Student: What is the target, and where does the binder sit?

Tutor: It is a bacterial ubiquinone/menaquinone biosynthesis methyltransferase, or possibly one domain of it. The site is mostly helices and loops, with a greasy patch beside several arginines and lysines. The binder, an 86-residue minibinder, lays two helices across it.

Student: The target sequence is: MRQPFHDIALQYDFLNDLLSFGIHRFWKRRLVAMLLKSRPQPRLVLDIATGTGDLAALFSKKVQTTSIIPLDPCSPMMDKGKLRFPHLKNWTVGRAEALPLKSKSVSIASCAFGIRNFSARKLAFQEIARVLEPGGLFGILEIHPIPAKLRYSPFRLFWNSIVPGIGMLFKQRAAYEYLRDTGAGFISSEDMVKELAYAFKLKTHKKLLAGGLVSLMVFERINEPENNDE

The starting binder is: MSKKEKEDLIAVLFILNDAVKEIIDYIVEMKDQYDEEDLEDDLDTVDYMLQFFVDNGKITEEQKEQLMKVVKKELEEEFKEVKKNQ

This is the structural model for those sequences.
């Protein structure tokens, strides 16, 4: 019998190995840049699952008059971020399932590698949709199972080299080959798009790392009907 | 070089090539917003990544220096080309 939470934990270990050598810094900078290209003068940015505040700090380098709220349920992680980024204010303890913000008050919401940790993902997406203004943006970086098409594609030689190679470098080759061969892990980017489609329009989908193991996605909050809060 | 050393270097080269391709795509796509500070940040990230592999015994300091020289040249040339066309 398959053990879904064990498979997600293996995928999280793989992500942590990638993070240890800093490749995510490219992805985070790209996400911020794409969000600001689409919405260059946001009034309020909410960074959800901010951790140590990397995305919030990147926004602060690019926009000077924007209010930025780094939000995370984990106070100790944010305490480390406060030391790294003493110029960031408005650090907020909170969960995505119950955002302490007014409806239609947020210009841009972002979440890097945090959605897998939401205890109630549907409720969190409803809250994110609620706080975003019409036309506001939701930017996501997330890890996904290796797509089935990629496992059988012309890029198979490259893919078969990079996943085992990372596994060898981190002495996890068998575990990471298991993830490659089974497609195990957190939900696909396609399924995430479907979950958000009730309130969001997909604007950008970048397939990062081996054609989609990591995705960068930008969603636009669609105009809310009068009864959308239902 | 030993078999293990060659395999480690090849694995690092695949990771580096993927990262450099992503940076170049970013420079081209975001040419109007990408500035010299962004280039410095991306080069610092490549340096950090290669130093991690040096510190963990996967490549040598000399190999890192050669790879950084090549990456810096390629990214700086791409940056100049994008800005020249503005």
């Amino acid at each position: 019998m398959r053990q879904p939470f064990h498979d997600i934990a293996l995928q999280y270990d793989f992500l942590n190995d990638l993070l240890s050598f800093g490749i995510h810094r490219f992805w985070k900078r790209r996400l911020v840049a794409m969000l600001l290209k689409s919405r260059p003068q946001p009034r309020l940015v909410l960074d959800i699952a901010t951790g140590t505040g990397d995305l919030a700090a990147l926004f602060s380098k690019k926009v000077q008059t924007t209010s930025i709220i780094p939000l995370d349920p984990c106070s100790p992680m944010m305490d480390k971020g406060k030391l790294r980024f003493p110029h960031l204010k408005n650090w907020t303890v909170g969960r995505a399932e119950a955002l302490p913000l007014k409806s239609k008050s947020v210009s841009i919401a972002s979440c890097a590698f945090g959605i897998r940790n939401f205890s109630a993902r549907k409720l969190a997406f409803q809250e994110i949709a609620r706080v975003l203004e019409p036309g506001g943006l939701f930017g996501i970086l997330e890890i996904h199972p290796i797509p089935a098409k990629l496992r059988y594609s012309p890029f198979r030689l490259f893919w078969n080299s990079i996943v085992p190679g990372i596994g060898m470098l981190f002495k996890q080759r068998a575990a990471y080959e298991y993830l490659r061969d089974t497609g195990a892990g957190f939900i696909s980017s396609e399924d995430m798009v479907k979950e958000l489609a009730y309130a969001f329009k997909l604007k950008t989908h970048k397939k990062l790392l081996a054609g989609g193991l990591v995705s960068l996605m930008v969603f636009e909050r669609i105009n809310e009907p009068e009864n959308n809060d239902e | 070089m030993s078999k293990k050393e060659k395999e480690d270097l090849i694995a690092v080269l695949f990771i580096l090539n993927d990262a450099v391709k992503e940076i170049i795509d970013y420079i081209v796509e975001m040419k109007d917003q990408y500035d010299e500070e962004d280039l410095e940040d991306d080069l610092d990230t490549v340096d950090y990544m290669l130093q991690f592999f040096v510190d963990n015994g996967k490549i040598t300091e000399e190999q890192k220096e050669q790879l950084m020289k090549v990456v810096k040249k390629e990214l700086e040339e791409e940056f100049k080309e994008v800005k020249k066309n503005q």

Tutor: All the structures and outcomes here come from computation, not from an assay. Each round is compared with the reference, the best design so far.

Student: How's binding affected by F to R at position 14?

Tutor: Negatively, in the prediction. F14, on the binder's first helix, rests against the target's F158 and S161, while arginine finds no steady partner. A charged, flexible side chain is probably a poor substitute for a ring there.

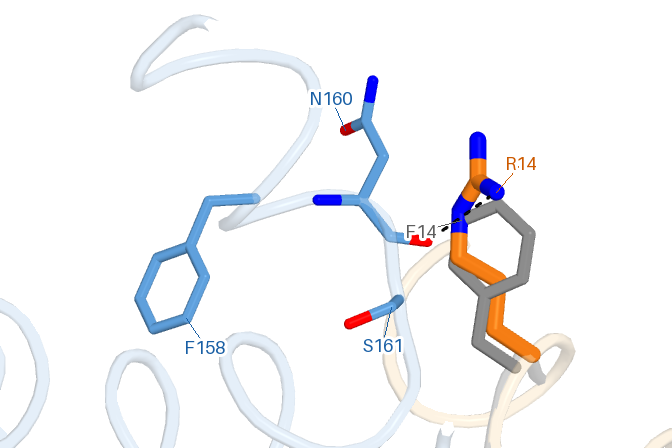
F to R at position 14, near target F158 and S161, with the old side chain gray, the new one orange and target residues blue. Only one of the repeated predictions is pictured each time, with dashes for its possible hydrogen bonds; the text counts only contacts that most of the models share.

Student: How does F to Y at position 53 compare with the reference?

Tutor: Its predicted affinity falls far short. F53, on the second helix, touches target F21 and L169. Tyrosine keeps only F21, and the first helix loses contacts with target G165, M168 and L169. The added hydroxyl may be unwelcome in such greasy surroundings.

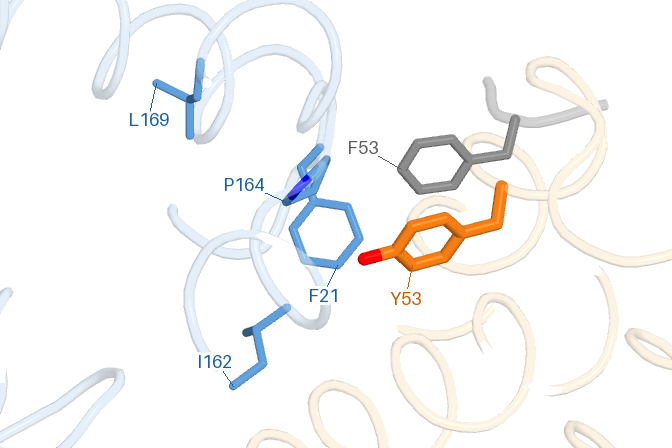
F to Y at position 53, with target F21, I162, P164 and L169.

Student: With F to S at position 52, would binding suffer?

Tutor: Yes, it is predicted to. The binder's F52 covers target S20, F21 and F170, whereas serine only grazes the first two. The lost nonpolar surface may be the cost in this design.

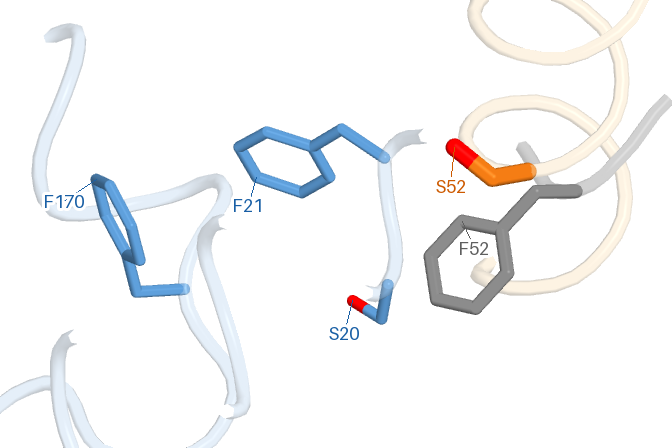
F to S at position 52, beside target S20, F21 and F170.

Student: What's your verdict on A to Q at position 11, E to Q at 37 and F to Y at 53 together?

Tutor: A large hindrance, as modelled. Binder residue 11 shifts from target G165 and L169 to P164 and M168, residue 37 loses a faint touch with target K61, and residue 53 trades L169 for M168. The tyrosine does badly alone, so the glutamines can't be judged.

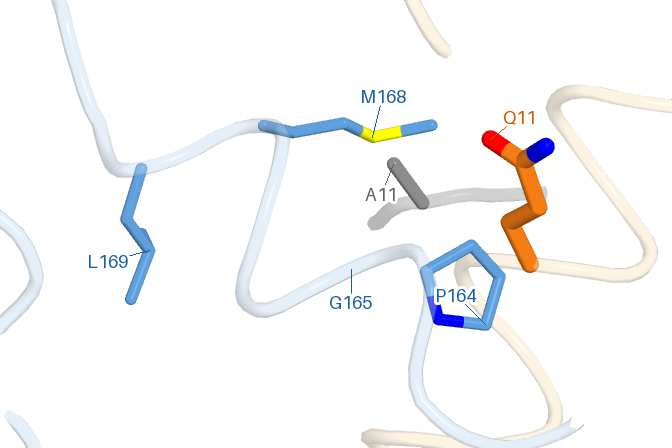
A to Q at position 11, with target P164, G165, M168 and L169.

Student: What does Y to H at position 26 do to binding?

Tutor: It improves predicted binding, and this becomes the reference. On the first helix, tyrosine lies against target R30 and A33. Histidine keeps R30 and exchanges A33 for the target's F26. A smaller ring may fit better between that aromatic side chain and the arginine.

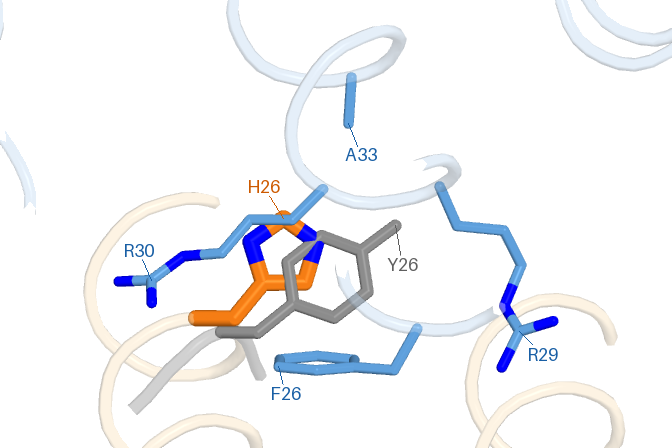
Y to H at position 26, among target F26, R29, R30 and A33.

Student: How does H to V at position 26 measure up?

Tutor: Far below the reference in predicted affinity. The model can't place this variant reliably, so there are no new contacts to interpret. Perhaps a short, branched side chain can't replace a flat ring against target F26 and R30.

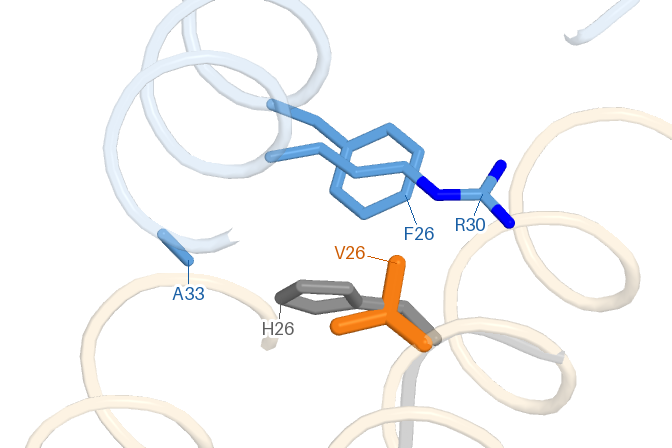
H to V at position 26, laid onto the earlier design's pose near target F26, R30 and A33.

Student: Would H to E at position 26 hurt binding?

Tutor: Yes, badly, according to the prediction. Glutamate forms a salt bridge with target R29 and still touches R30, but leaves target F26. The binder's D41 also loses its hold on R29. Complementary charge apparently doesn't make up for the ring.

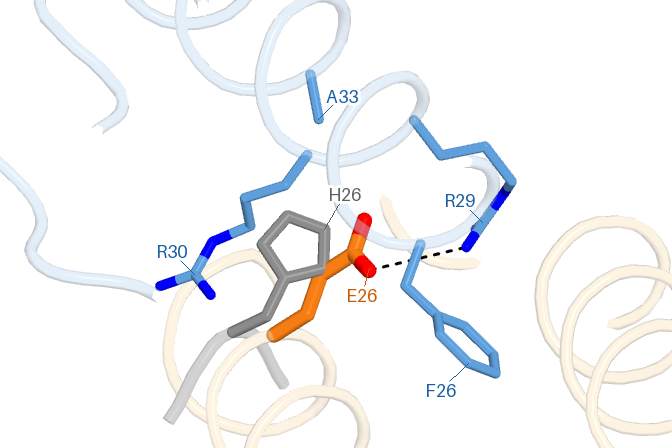
H to E at position 26, with target F26, R29, R30 and A33.

Student: Is F to S at position 52 a help or a hindrance now that the binder has H26?

Tutor: Neither, really, in the model, so the reference stays. Serine again gives up target F170 and only brushes S20 and F21. The contacts don't explain why that is tolerated now, but the same swap can evidently fare differently in different backgrounds.

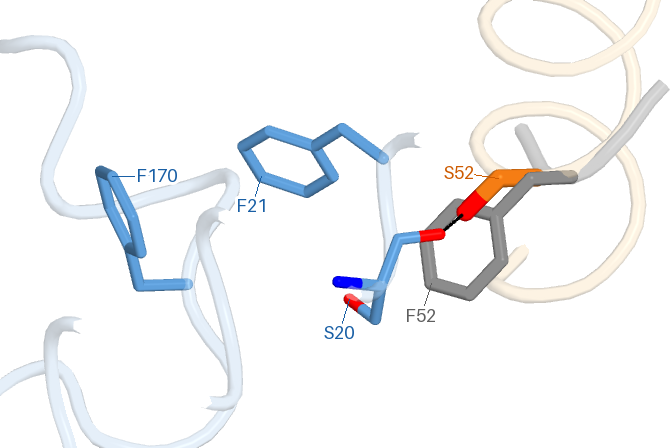
F to S at position 52, near target S20, F21 and F170.

Student: How's binding affected by D to I at position 8?

Tutor: Predicted binding hardly changes. In this reference, the first helix's D8 has no lasting partner. Isoleucine reaches target M168, while the binder's D18 loses a hydrogen bond to the target's A210 backbone. An extra greasy contact needn't bring a net gain, and the swap isn't kept.

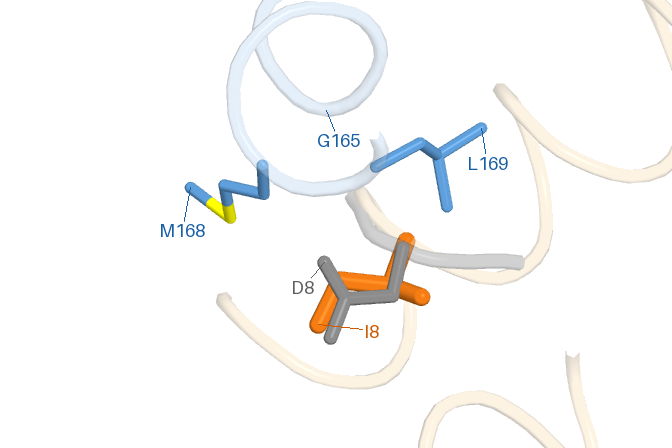
D to I at position 8, with target G165, M168 and L169.

Student: Where does I to F at position 15 stand against the reference?

Tutor: It matches it closely in predicted affinity and isn't adopted. The binder's I15 touches target F21 and I166, while phenylalanine touches F21, W159 and L209. One hydrophobic arrangement seems to replace another about as good.

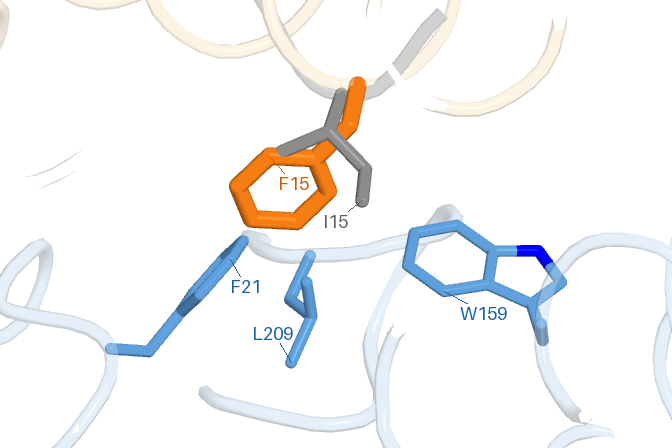
I to F at position 15, with the old binder laid onto the new pose, beside target F21, W159 and L209.

Student: Would binding suffer from E to F at position 7, I to Q at 15 and H to K at 26?

Tutor: Yes, the predicted loss is large, and no trustworthy placement emerges. The binder's E7 has no steady contact to lose, but I15 turns polar beside target F21 and I166, and H26 gives up its ring beside target F26 and R30. Either could matter, though neither swap is isolated.

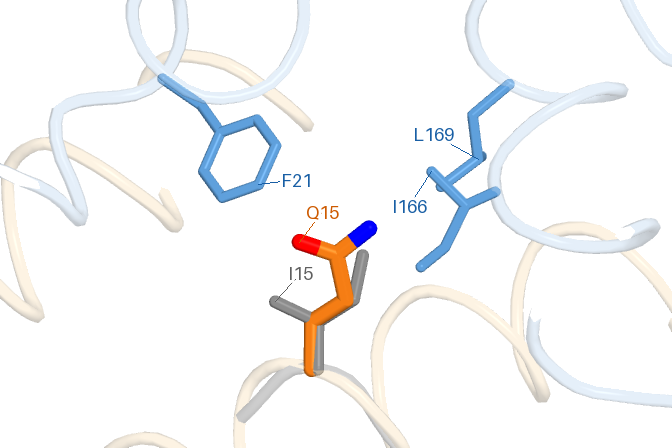
I to Q at position 15, laid onto the earlier design's pose near target F21, I166 and L169.

Student: Help, hindrance or neither: D to S at position 18, A to F at 19 and N to M at 56?

Tutor: A help, by the prediction, and all three enter the reference. The binder's D18 hydrogen-bonds to the backbone of target L209 and A210, and serine keeps just the A210 bond. Its A19 scarcely reaches target I23, whereas phenylalanine settles against target I23 and F26. At 56, methionine meets target I162 where asparagine has no steady partner. Binder I10 and F14 also pick up target P154 and F155, respectively. Better hydrophobic coverage is a plausible reason, but no single swap can take the credit.

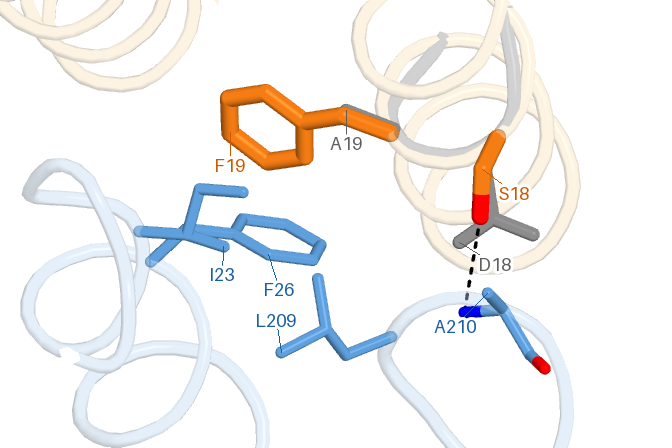
D to S at position 18 and A to F at 19, with the old binder laid onto the new pose, near target I23, F26, L209 and A210.

Student: What happens to binding with F to Y at position 19?

Tutor: It is predicted to weaken. Tyrosine stays against target I23 but loses target F26. As at binder position 53, a hydroxyl seems ill suited to a nonpolar spot.

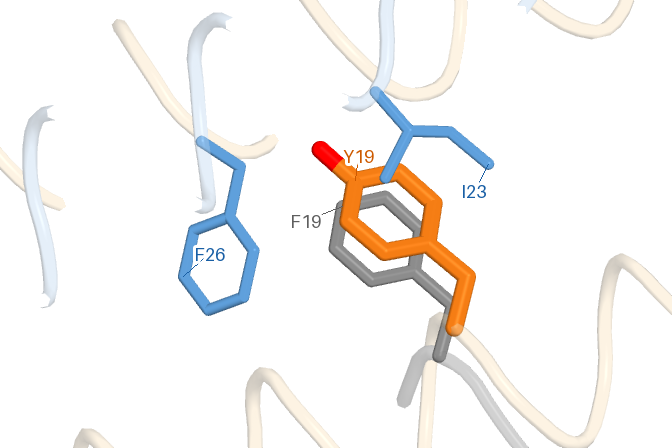
F to Y at position 19, beside target I23 and F26.

Student: How does the variant with A to L at position 11, F to Y at 19 and F to H at 53 compare?

Tutor: It falls short of the reference in computed affinity. Binder residues 11 and 53 keep their target partners, F158 and F21 respectively. Tyrosine hydrogen-bonds to the target's S20 backbone but again loses target F26, and binder I10 and F14 shed contacts. Since the tyrosine is unfavorable alone, the other swaps' effects are unclear.

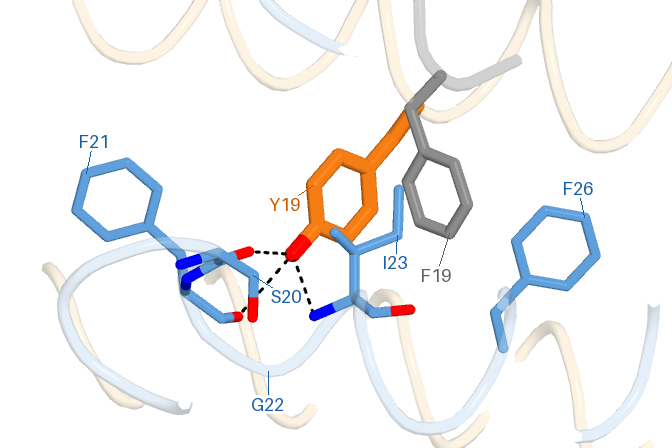
F to Y at position 19, with target S20, F21, G22, I23 and F26.

Student: Would I to W at position 15, H to V at 26 and D to Q at 41 cost any binding?

Tutor: Yes, a great deal, as computed. Tryptophan keeps target L209 and trades F155 for F21 and I23. Valine touches target F26 and R30, as histidine does. Glutamine still hydrogen-bonds to target R29, but the binder's T45 stops doing so. Valine alone fares very poorly in an earlier round, which makes it a suspect, though the blame can't be divided.

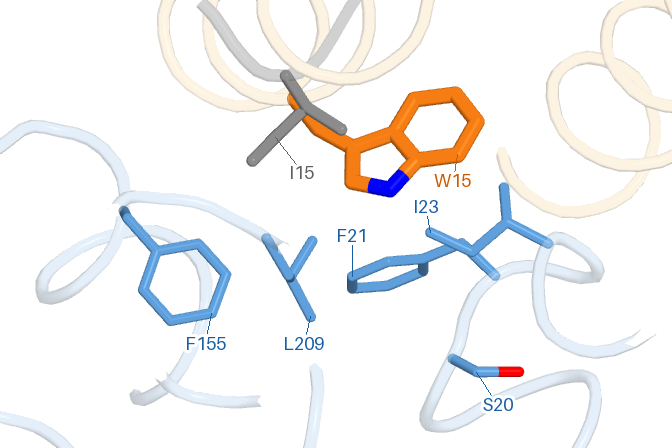
I to W at position 15, among target S20, F21, I23, F155 and L209.

Student: And your verdict on F to Y at position 52?

Tutor: Neither help nor hindrance in the prediction, so phenylalanine stays. Both rings lie against target L18 and F21, the position's partners in this reference. The hydroxyl appears to be tolerated here, unlike at binder positions 19 and 53.

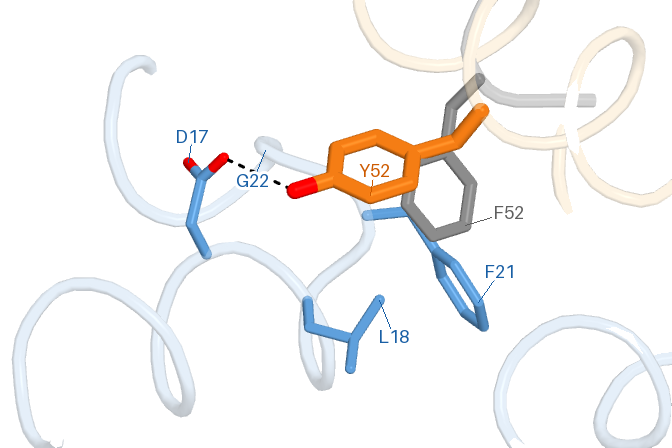
F to Y at position 52, near target D17, L18, F21 and G22.

Student: How's binding affected by D to F at position 8, E to R at 29 and M to K at 56?

Tutor: Very negatively, the model predicts. Phenylalanine expands a faint touch on target F158 into contacts with F158, S161 and I162. But the binder's E29 has salt bridges to target R30 and K206, and arginine loses both and puts positive charge near K206, despite a backbone hydrogen bond with target K37. Lysine at 56 loses target I162. The charge reversal is a plausible cause, though it isn't tested alone.

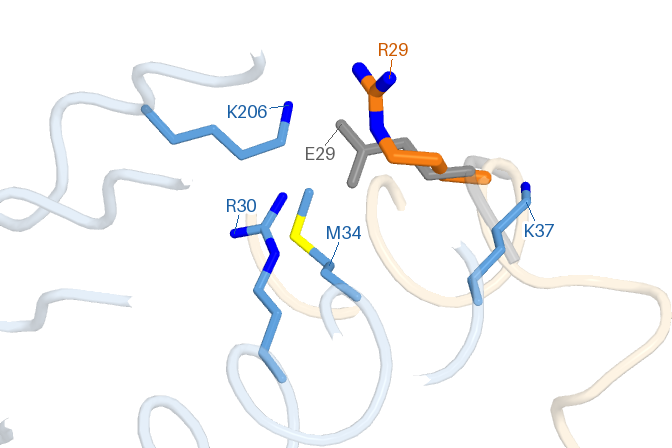
E to R at position 29, with target R30, M34, K37 and K206.

Student: Which design is best overall?

Tutor: The one carrying Y to H at position 26, D to S at 18, A to F at 19 and N to M at 56. It is predicted to bind better than the start, with a confidently modelled interface.

Its sequence is: MSKKEKEDLIAVLFILNSFVKEIIDHIVEMKDQYDEEDLEDDLDTVDYMLQFFVDMGKITEEQKEQLMKVVKKELEEEFKEVKKNQ

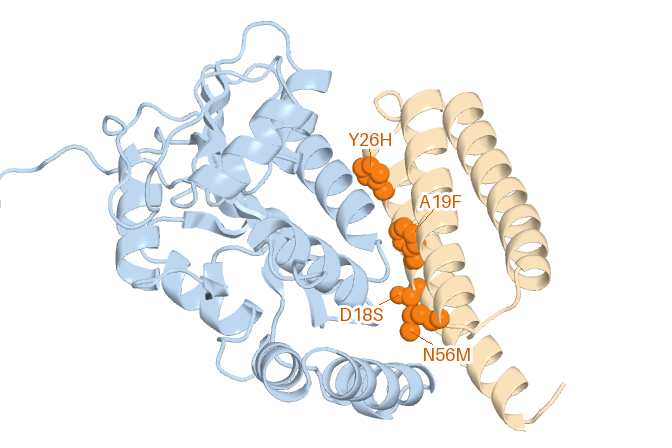
The whole final complex, with the target pale blue, the binder pale orange and the side chains that differ from the start as orange spheres.

Student: So what does this target want from a binder?

Tutor: The predictions favor hydrophobic coverage bordered by polar contacts. Phenylalanine suits binder position 14, by target P154 and F155; position 19, by target I23 and F26; and position 53, by target F21. Position 15 accepts isoleucine or phenylalanine. At 26, histidine does best against target F26 and R30. Serine at 18 and methionine at 56 are supported only as part of a group, while positions 8 and 52 have some latitude.

In the modelled polar border, binder E22 hydrogen-bonds to target W27 and L209, E29 pairs with target R30 and K206, and D38 with target K62. Binder D41, D42 and T45 gather around target R29. Most of these aren't tested individually.

The predictions argue against tyrosine at binder positions 19 and 53, arginine at 14, valine or glutamate at 26 and, more tentatively, positive charge at 29.